# Mutating a nanobody against a PC4 C-terminal domain protein

The surface covered by this nanobody comprised a stretch of β-strand, a neighboring helix and the loop after it, offering both nonpolar side chains and backbone groups for hydrogen bonding. It belonged to a transcriptional coactivator p15 (PC4) C-terminal domain-containing protein.

Target sequence: MDYKIIEELATLSTDSKGRKKKLIKISWYGKEPGYEIRTFDKDGTPLKRAMLTEDEYQELAKFMIGNY

Starting nanobody: QVQLQESGGGLVQAGGSLRLSCAKSGRGVTINLMGWFRQAPGKEREFVAAIFWSGGSANYADSVKGRFTILRDKGMNTAYLQMNSLEPEDTAVYYCAANGYNDRRGKSENFWGQGTQVTVSS

Folding the sequences together gives this model.
Amino acid sequence: MDYKIIEELATLSTDSKGRKKKLIKISWYGKEPGYEIRTFDKDGTPLKRAMLTEDEYQELAKFMIGNY
Amino acid sequence: QVQLQESGGGLVQAGGSLRLSCAKSGRGVTINLMGWFRQAPGKEREFVAAIFWSGGSANYADSVKGRFTILRDKGMNTAYLQMNSLEPEDTAVYYCAANGYNDRRGKSENFWGQGTQVTVSS
Repeated sequence: MDYKIIEELATLSTDSKGRKKKLIKISWYGKEPGYEIRTFDKDGTPLKRAMLTEDEYQELAKFMIGNY
Repeated sequence: QVQLQESGGGLVQAGGSLRLSCAKSGRGVTINLMGWFRQAPGKEREFVAAIFWSGGSANYADSVKGRFTILRDKGMNTAYLQMNSLEPEDTAVYYCAANGYNDRRGKSENFWGQGTQVTVSS
């Protein structure tokens, strides 16, 4: 996997198998960073993701803090 | 038990400045982000600003951009809202809010402060 996590913005949950869901800023293959909600296994291996546009990220941050 | 304690509200003349503080106390929760909402009489509570705790990325409501600045001090577990160029329309109760990850429960949780009054007179 050729990626660089620029920032781990938030940890959202951990399931019974130790998998963590996080909001992250990440760069793939040296490209311009983007935002994702991504699941990681207990060993830190990236699993499934949902990509976010800049606008979606901005709105999600508002909802996370206070049910906007 | 996590608690948010606001301070710094008060009465100020239009064009003036105030700085709000919000200190987190209690253990067992790692802050994801902290911020402020405000509620004026007869209006719905609205988002003002938030800051992501790890990297300091900030988000602002359009109505306060350029006038308000949100900051955090990770060592003091405290967020600050610097409010400049205050207008009468900024009069409201300002509520500190936080989203934090509870490792023991395996999920994030939301917390609110009690609110602090900001009154901007002409």

All structures were predicted, and each binding outcome was computed from the modelled interface, not measured. Numbering runs sequentially along each chain, without an antibody scheme. Every mutation was made in the binder, starting from the best sequence so far, called the working design.

## Asn32 to Leu

Asn32 to Leu was predicted to be strongly unfavorable for binding. In CDR1, Asn32 had rested against the target's Ala10 and hydrogen-bonded to the backbone of its Thr11. Leucine is similar in size but cannot make that bond, which may explain why no reliable complex emerged.

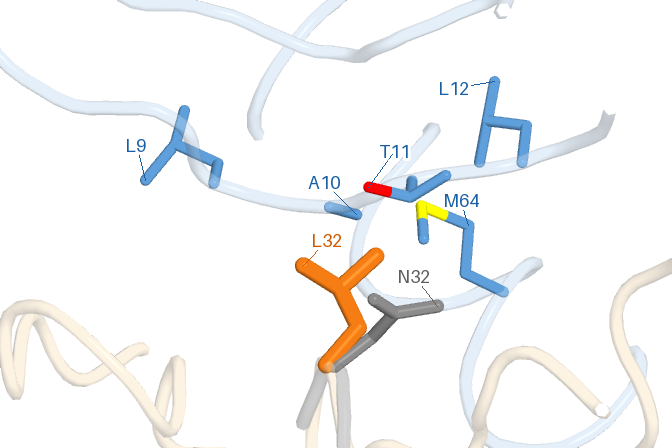
Asn32 to Leu, overlaid on the earlier pose near target Ala10 and Thr11, with the old side chain gray, the new one orange and target residues blue. These views use one predicted model apiece and draw its polar contacts as dashes; the text goes by what most predictions agree on, which may be fewer bonds.

## Asn32 to Arg

The predicted effect of Asn32 to Arg was a large reduction in binding. Again, no dependable pose was found. Arginine can donate hydrogen bonds, but its long, charged side chain probably fitted poorly where a compact amide had met the target's strand.

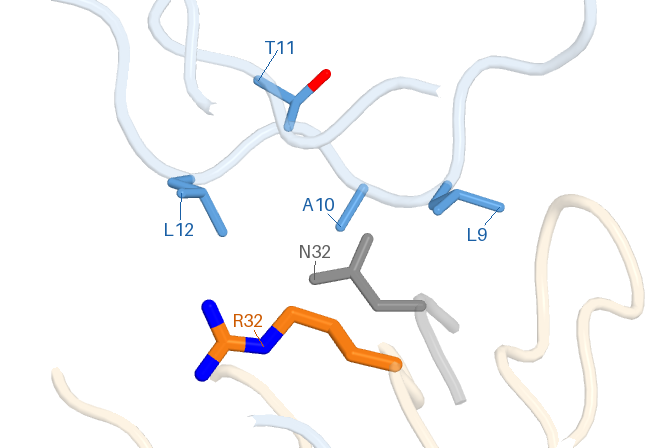
Asn32 to Arg beside target residues Leu9 to Leu12.

## Asn32 to Leu, Gly55 to Ser and Gly106 to Asp

With these mutations, the binder was predicted to rank far below the working design. Its placement became uncertain. The backbones of Gly55 in CDR2 and Gly106 in CDR3 had hydrogen-bonded to target Glu7 and Thr14, respectively. Leu32 had been damaging alone, so the result said little about either glycine.

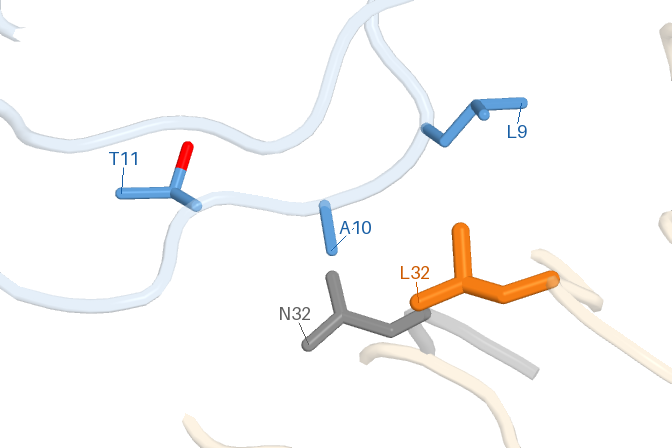
Asn32 to Leu near target Leu9, Ala10 and Thr11.

## Gly106 to Ala and Ser108 to Thr

Against the working design, this double mutant won on predicted affinity and was carried forward. Both CDR3 positions gave up backbone hydrogen bonds to the target's strand. Ala106 only grazed Leu12 to Thr14, while Thr108, with its extra methyl group, lay against Leu12. Elsewhere, binder Tyr101 gained a bond to the target's Thr14 backbone, and binder Asn59 gained packing and a hydrogen bond with target Tyr57. These contacts may have outweighed the losses, though neither mutation could be credited alone.

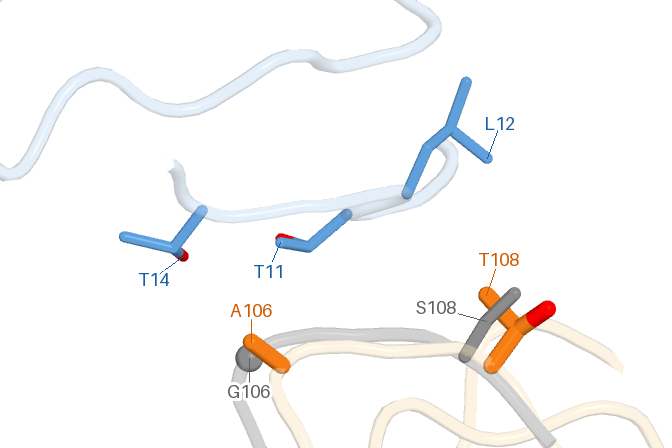
Gly106 to Ala and Ser108 to Thr beside target Thr11, Leu12 and Thr14.

## Leu33 to Ile, Phe52 to Gly and Tyr101 to Leu

The modelled effect of this combination on binding was strongly negative. No credible pose remained. Leu33 had touched target Met64 and Ile65; Phe52 had spanned target Leu9, Leu23, Tyr57 and Ala61; and Tyr101 had covered target Thr11 to Ser13 while bonding to Thr14. Removing both aromatic rings plausibly cost much buried surface, but the blame could not be divided.

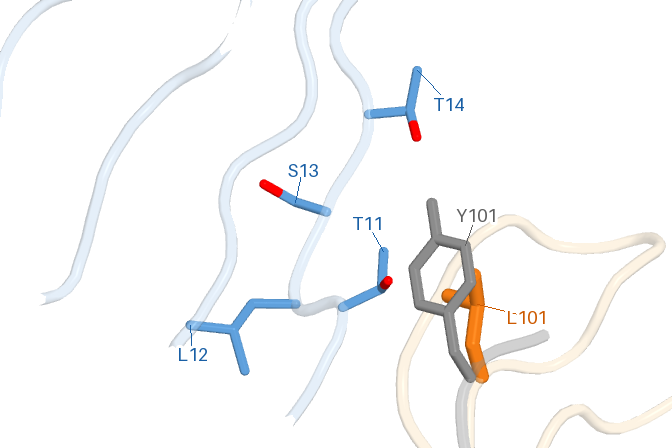
Tyr101 to Leu, overlaid on the earlier pose along target Thr11 to Thr14.

## Asn32 to Gln

Asn32 to Gln was computed to be favorable, and it joined the working design. Glutamine kept both the contact with target Ala10 and the bond to the Thr11 backbone. Unlike leucine and arginine, it preserved a neutral amide, apparently what this site suited. The unchanged contacts did not explain why the longer amide did better.

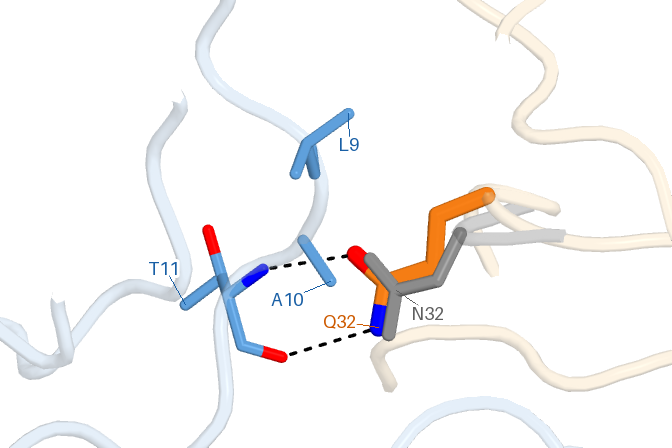
Asn32 to Gln near target Leu9, Ala10 and Thr11.

## Asn99 to Thr

For Asn99 to Thr, the predicted effect was a steep reduction in binding. In CDR3, Asn99 had leaned on target Met64 and hydrogen-bonded to its backbone near the helix end. The mutant could not be placed with confidence, perhaps because threonine's shorter, branched side chain could not reach that backbone.

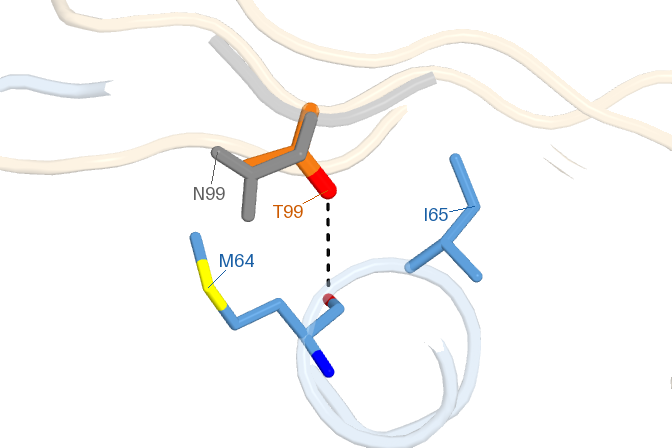
Asn99 to Thr beside target Met64 and Ile65.

## Ser57 to Gly and Ala106 to Thr

With this pair, the binder was expected to rank below the working design. Binder Ser57, in CDR2, had hydrogen-bonded to target Glu7, whereas glycine made no lasting contact. Thr106 touched target Thr14, as Ala106 had in the working design. Binder Leu33 exchanged target Met64 for Ala61, and binder Asn59 lost target Tyr57. Weaker CDR2 contacts offered a possible, untested explanation.

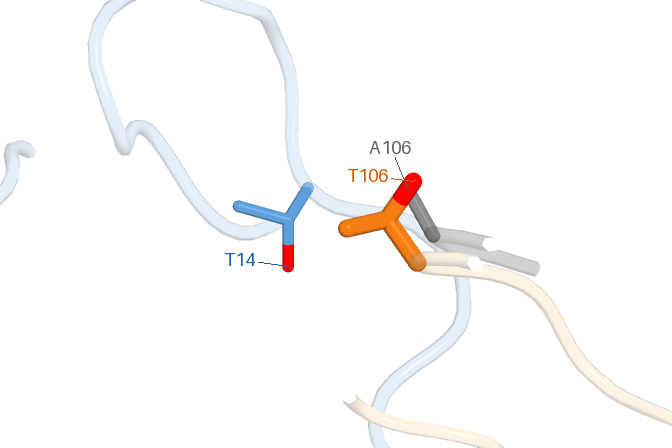
Ala106 to Thr next to target Thr14.

## Leu33 to Ile

The Leu33 to Ile variant lost to the working design on predicted affinity. This CDR1 side chain still met target Ile65 but no longer Met64, and the salt bridge between binder Asp103 and target Lys20 also disappeared. Isoleucine branches closer to the backbone, so shape seemed to matter as well as hydrophobicity.

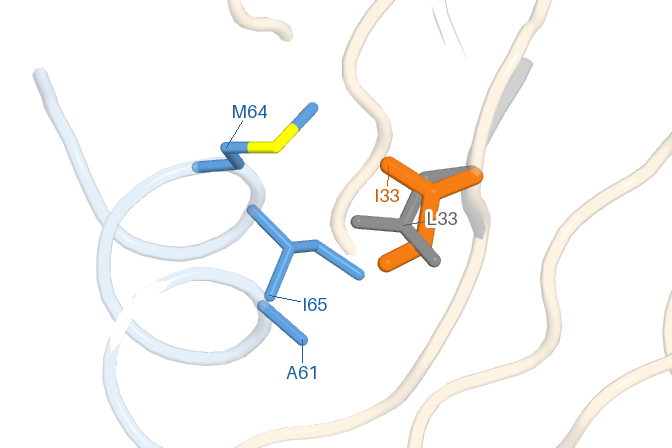
Leu33 to Ile facing target Ala61, Met64 and Ile65.

## Gly35 to Ser, Ser54 to Ala and Lys107 to Leu

Together, these mutations had a strongly negative effect on predicted binding. No trustworthy complex was obtained. The original residues had only brushed the target: Gly35 at Ile65, Ser54 at Glu7 and Glu8, and Lys107 at Leu12. Such light contacts did not explain so large a loss.

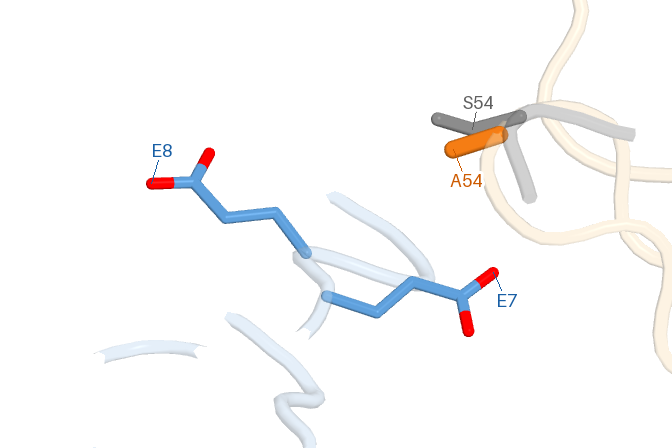
Ser54 to Ala near target Glu7 and Glu8.

## Ala50 to Tyr, Gly55 to Tyr and Tyr101 to Asn

This set was predicted to be highly unfavorable. The binder had no well-defined pose. Bulky rings replaced Ala50, which had sat against target Ile65, and Gly55, whose backbone had bonded to target Glu7. Crowding in CDR2, loss of the Tyr101 ring from the target's strand, or both could have been responsible.

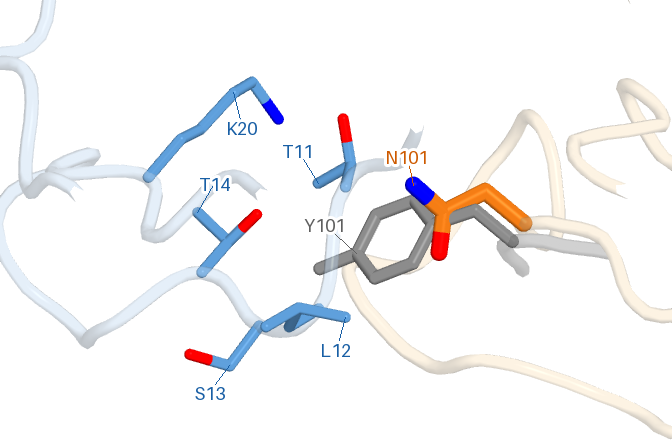
Tyr101 to Asn, overlaid on the earlier pose near target Thr11 to Thr14 and Lys20.

## Gln32 to Asn and Asp103 to Gly

Judged against the working design, these mutations brought a reduction in predicted binding. Asn32 kept glutamine's contacts, but Gly103 lost the salt bridge to target Lys20. New contacts, from binder Arg45, Ala106 and Trp112 to target Tyr68, Thr14 and Asn67 respectively, did not compensate. Because the reversion at position 32 undid an earlier gain, the salt bridge's value remained uncertain.

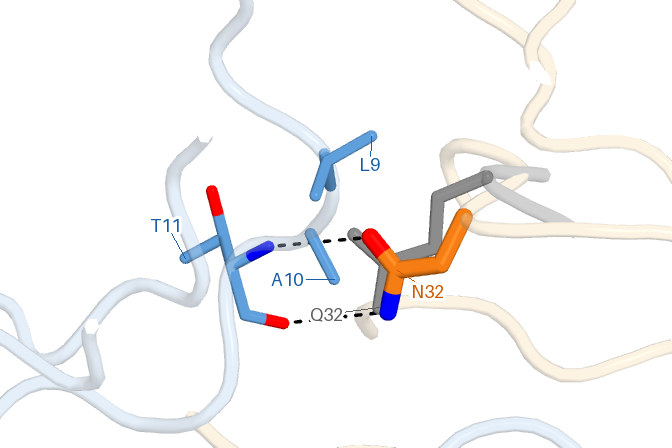
Gln32 to Asn beside target Leu9, Ala10 and Thr11.

## Thr108 to Val

With Thr108 to Val, the modelled binder ranked below the working design. Valine, similar in shape but lacking the hydroxyl, still lay against target Leu12. Although binder Gln32 gained packing with target Thr11, binder Ala106 left Thr14 and binder Asn110 lost its bond to the target's Ile65 backbone. The hydroxyl may therefore have helped position CDR3.

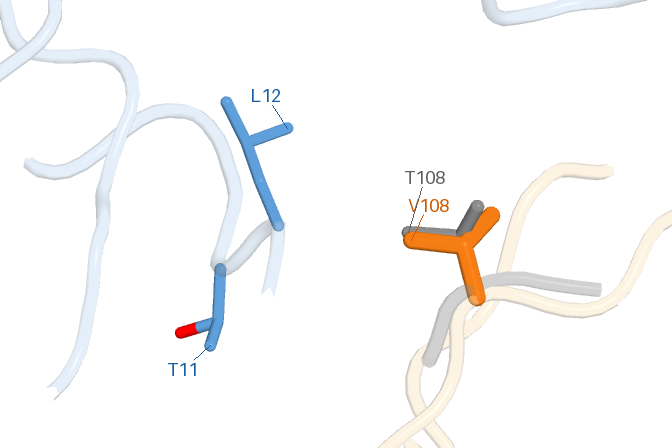
Thr108 to Val near target Thr11 and Leu12.

## Phe52 to Arg and Tyr101 to Phe

This variant lost heavily to the working design on computed affinity. It yielded no convincing pose. Arg52 put a charge where phenylalanine had filled a largely nonpolar patch between the target's strand and helix, while Phe101 lacked the hydroxyl available for bonding to target Thr14. Either could have contributed.

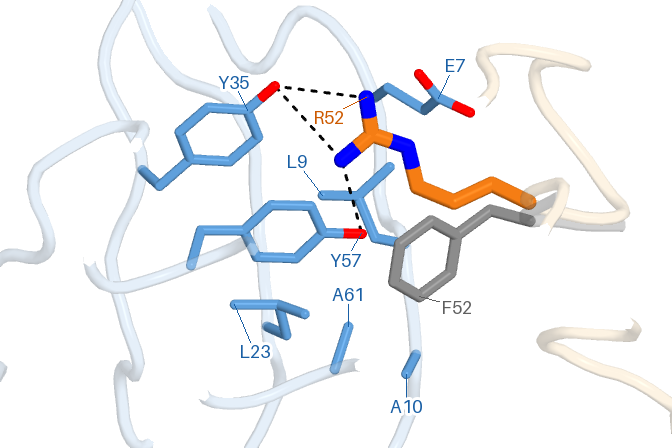
Phe52 to Arg among target Leu9, Ala10, Leu23, Tyr57 and Ala61.

## Ser54 to Ala, Ser57 to Thr and Ala58 to Pro

The predicted effect of these CDR2 mutations was positive, and all were kept. Ala54 settled against target Leu9, having only skimmed Glu7 and Glu8 as serine. Binder Thr57 traded the bond to target Glu7 for side-chain and backbone bonds to target Tyr35 and a backbone bond to target Tyr57. Pro58 lightly touched target Gln58, where alanine had made no steady contact, and may have stiffened the loop.

Binder Leu33 also gained target Ala61, and framework residues Phe37 and Phe47 reached target Asn67. Binder Gly55 lost its bond to Glu7, and Asn59 its hold on target Tyr57. The loop appeared to have reseated, with no single mutation demonstrably responsible.

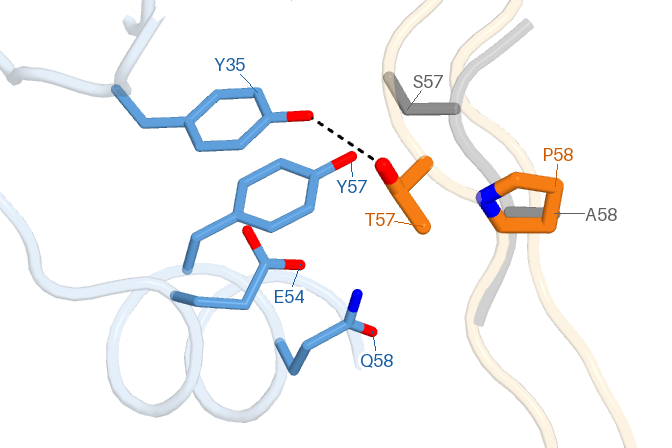
Ser57 to Thr and Ala58 to Pro, with the old binder overlaid on the new pose near target Tyr35, Glu54, Tyr57 and Gln58.

## Ala97 to Ile

Ala97 to Ile was unfavorable for predicted binding. At the base of CDR3, both side chains met target Ile65. Binder Trp112 gained target Tyr68, but Phe37 and Phe47 lost target Asn67, suggesting that the added bulk shifted the target's loop against the framework.

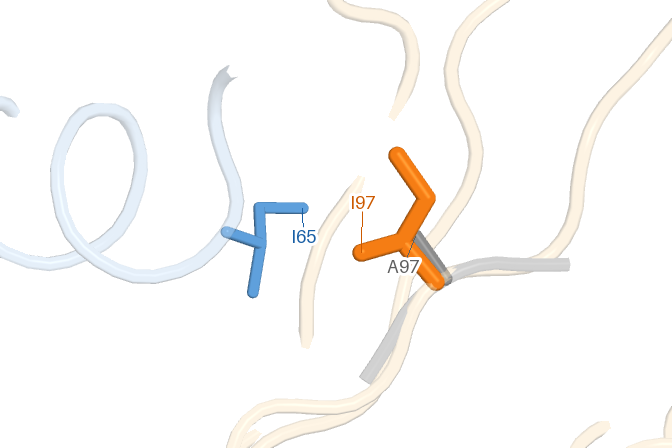
Ala97 to Ile against target Ile65.

## Leu33 to Ser, Gly56 to Pro and Tyr101 to Phe

The computed effect of these mutations was a large reduction in binding. The pose was unresolved. Serine removed nonpolar bulk that had faced target Ala61, Met64 and Ile65; proline restricted a backbone that had bonded to target Glu7; and phenylalanine again removed the Tyr101 hydroxyl. Their separate costs were unknown.

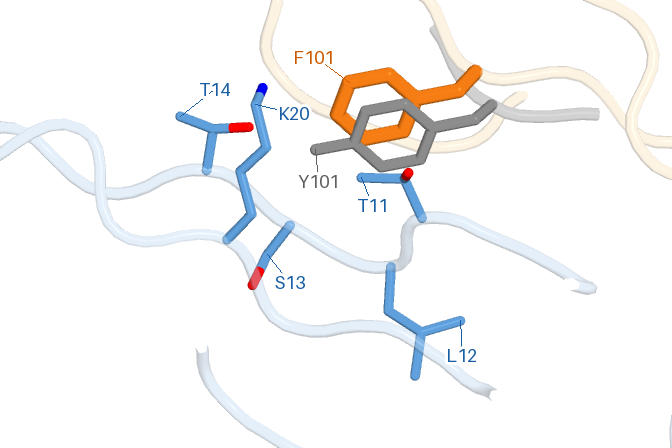
Tyr101 to Phe near target Thr11 to Thr14 and Lys20.

## The final design and the target's preferences

The best design carried Gln32, Ala54, Thr57, Pro58, Ala106 and Thr108. Its interface was modelled with confidence, and its predicted binding was far better than that of the starting nanobody.

Final sequence: QVQLQESGGGLVQAGGSLRLSCAKSGRGVTIQLMGWFRQAPGKEREFVAAIFWAGGTPNYADSVKGRFTILRDKGMNTAYLQMNSLEPEDTAVYYCAANGYNDRRAKTENFWGQGTQVTVSS

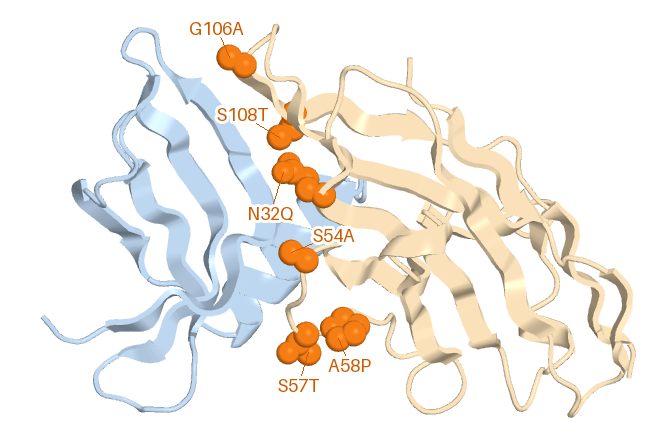
The final complex, with the target pale blue, the binder pale orange and the mutated side chains shown as orange spheres.

Single mutations gave the clearest guidance. Along the target's strand, the predictions favored a neutral amide at binder position 32, preferably glutamine, facing Ala10 and Thr11, and threonine over valine at 108, facing Leu12. Around the target's Met64 and Ile65, they favored leucine at 33, a small alanine at 97 and a backbone-bonding asparagine at 99.

Combined mutations gave weaker support to aromatic Phe52 between strand and helix, Tyr101 along the strand, and acidic Asp103 opposite target Lys20. Ala54, Thr57 and Pro58 were favored as a group, as was Ala106 with Thr108. The predictions argued against leucine or arginine at 32, β-branched replacements at 33, 97 or 99, and combinations that removed or altered the aromatic side chains at 52 and 101.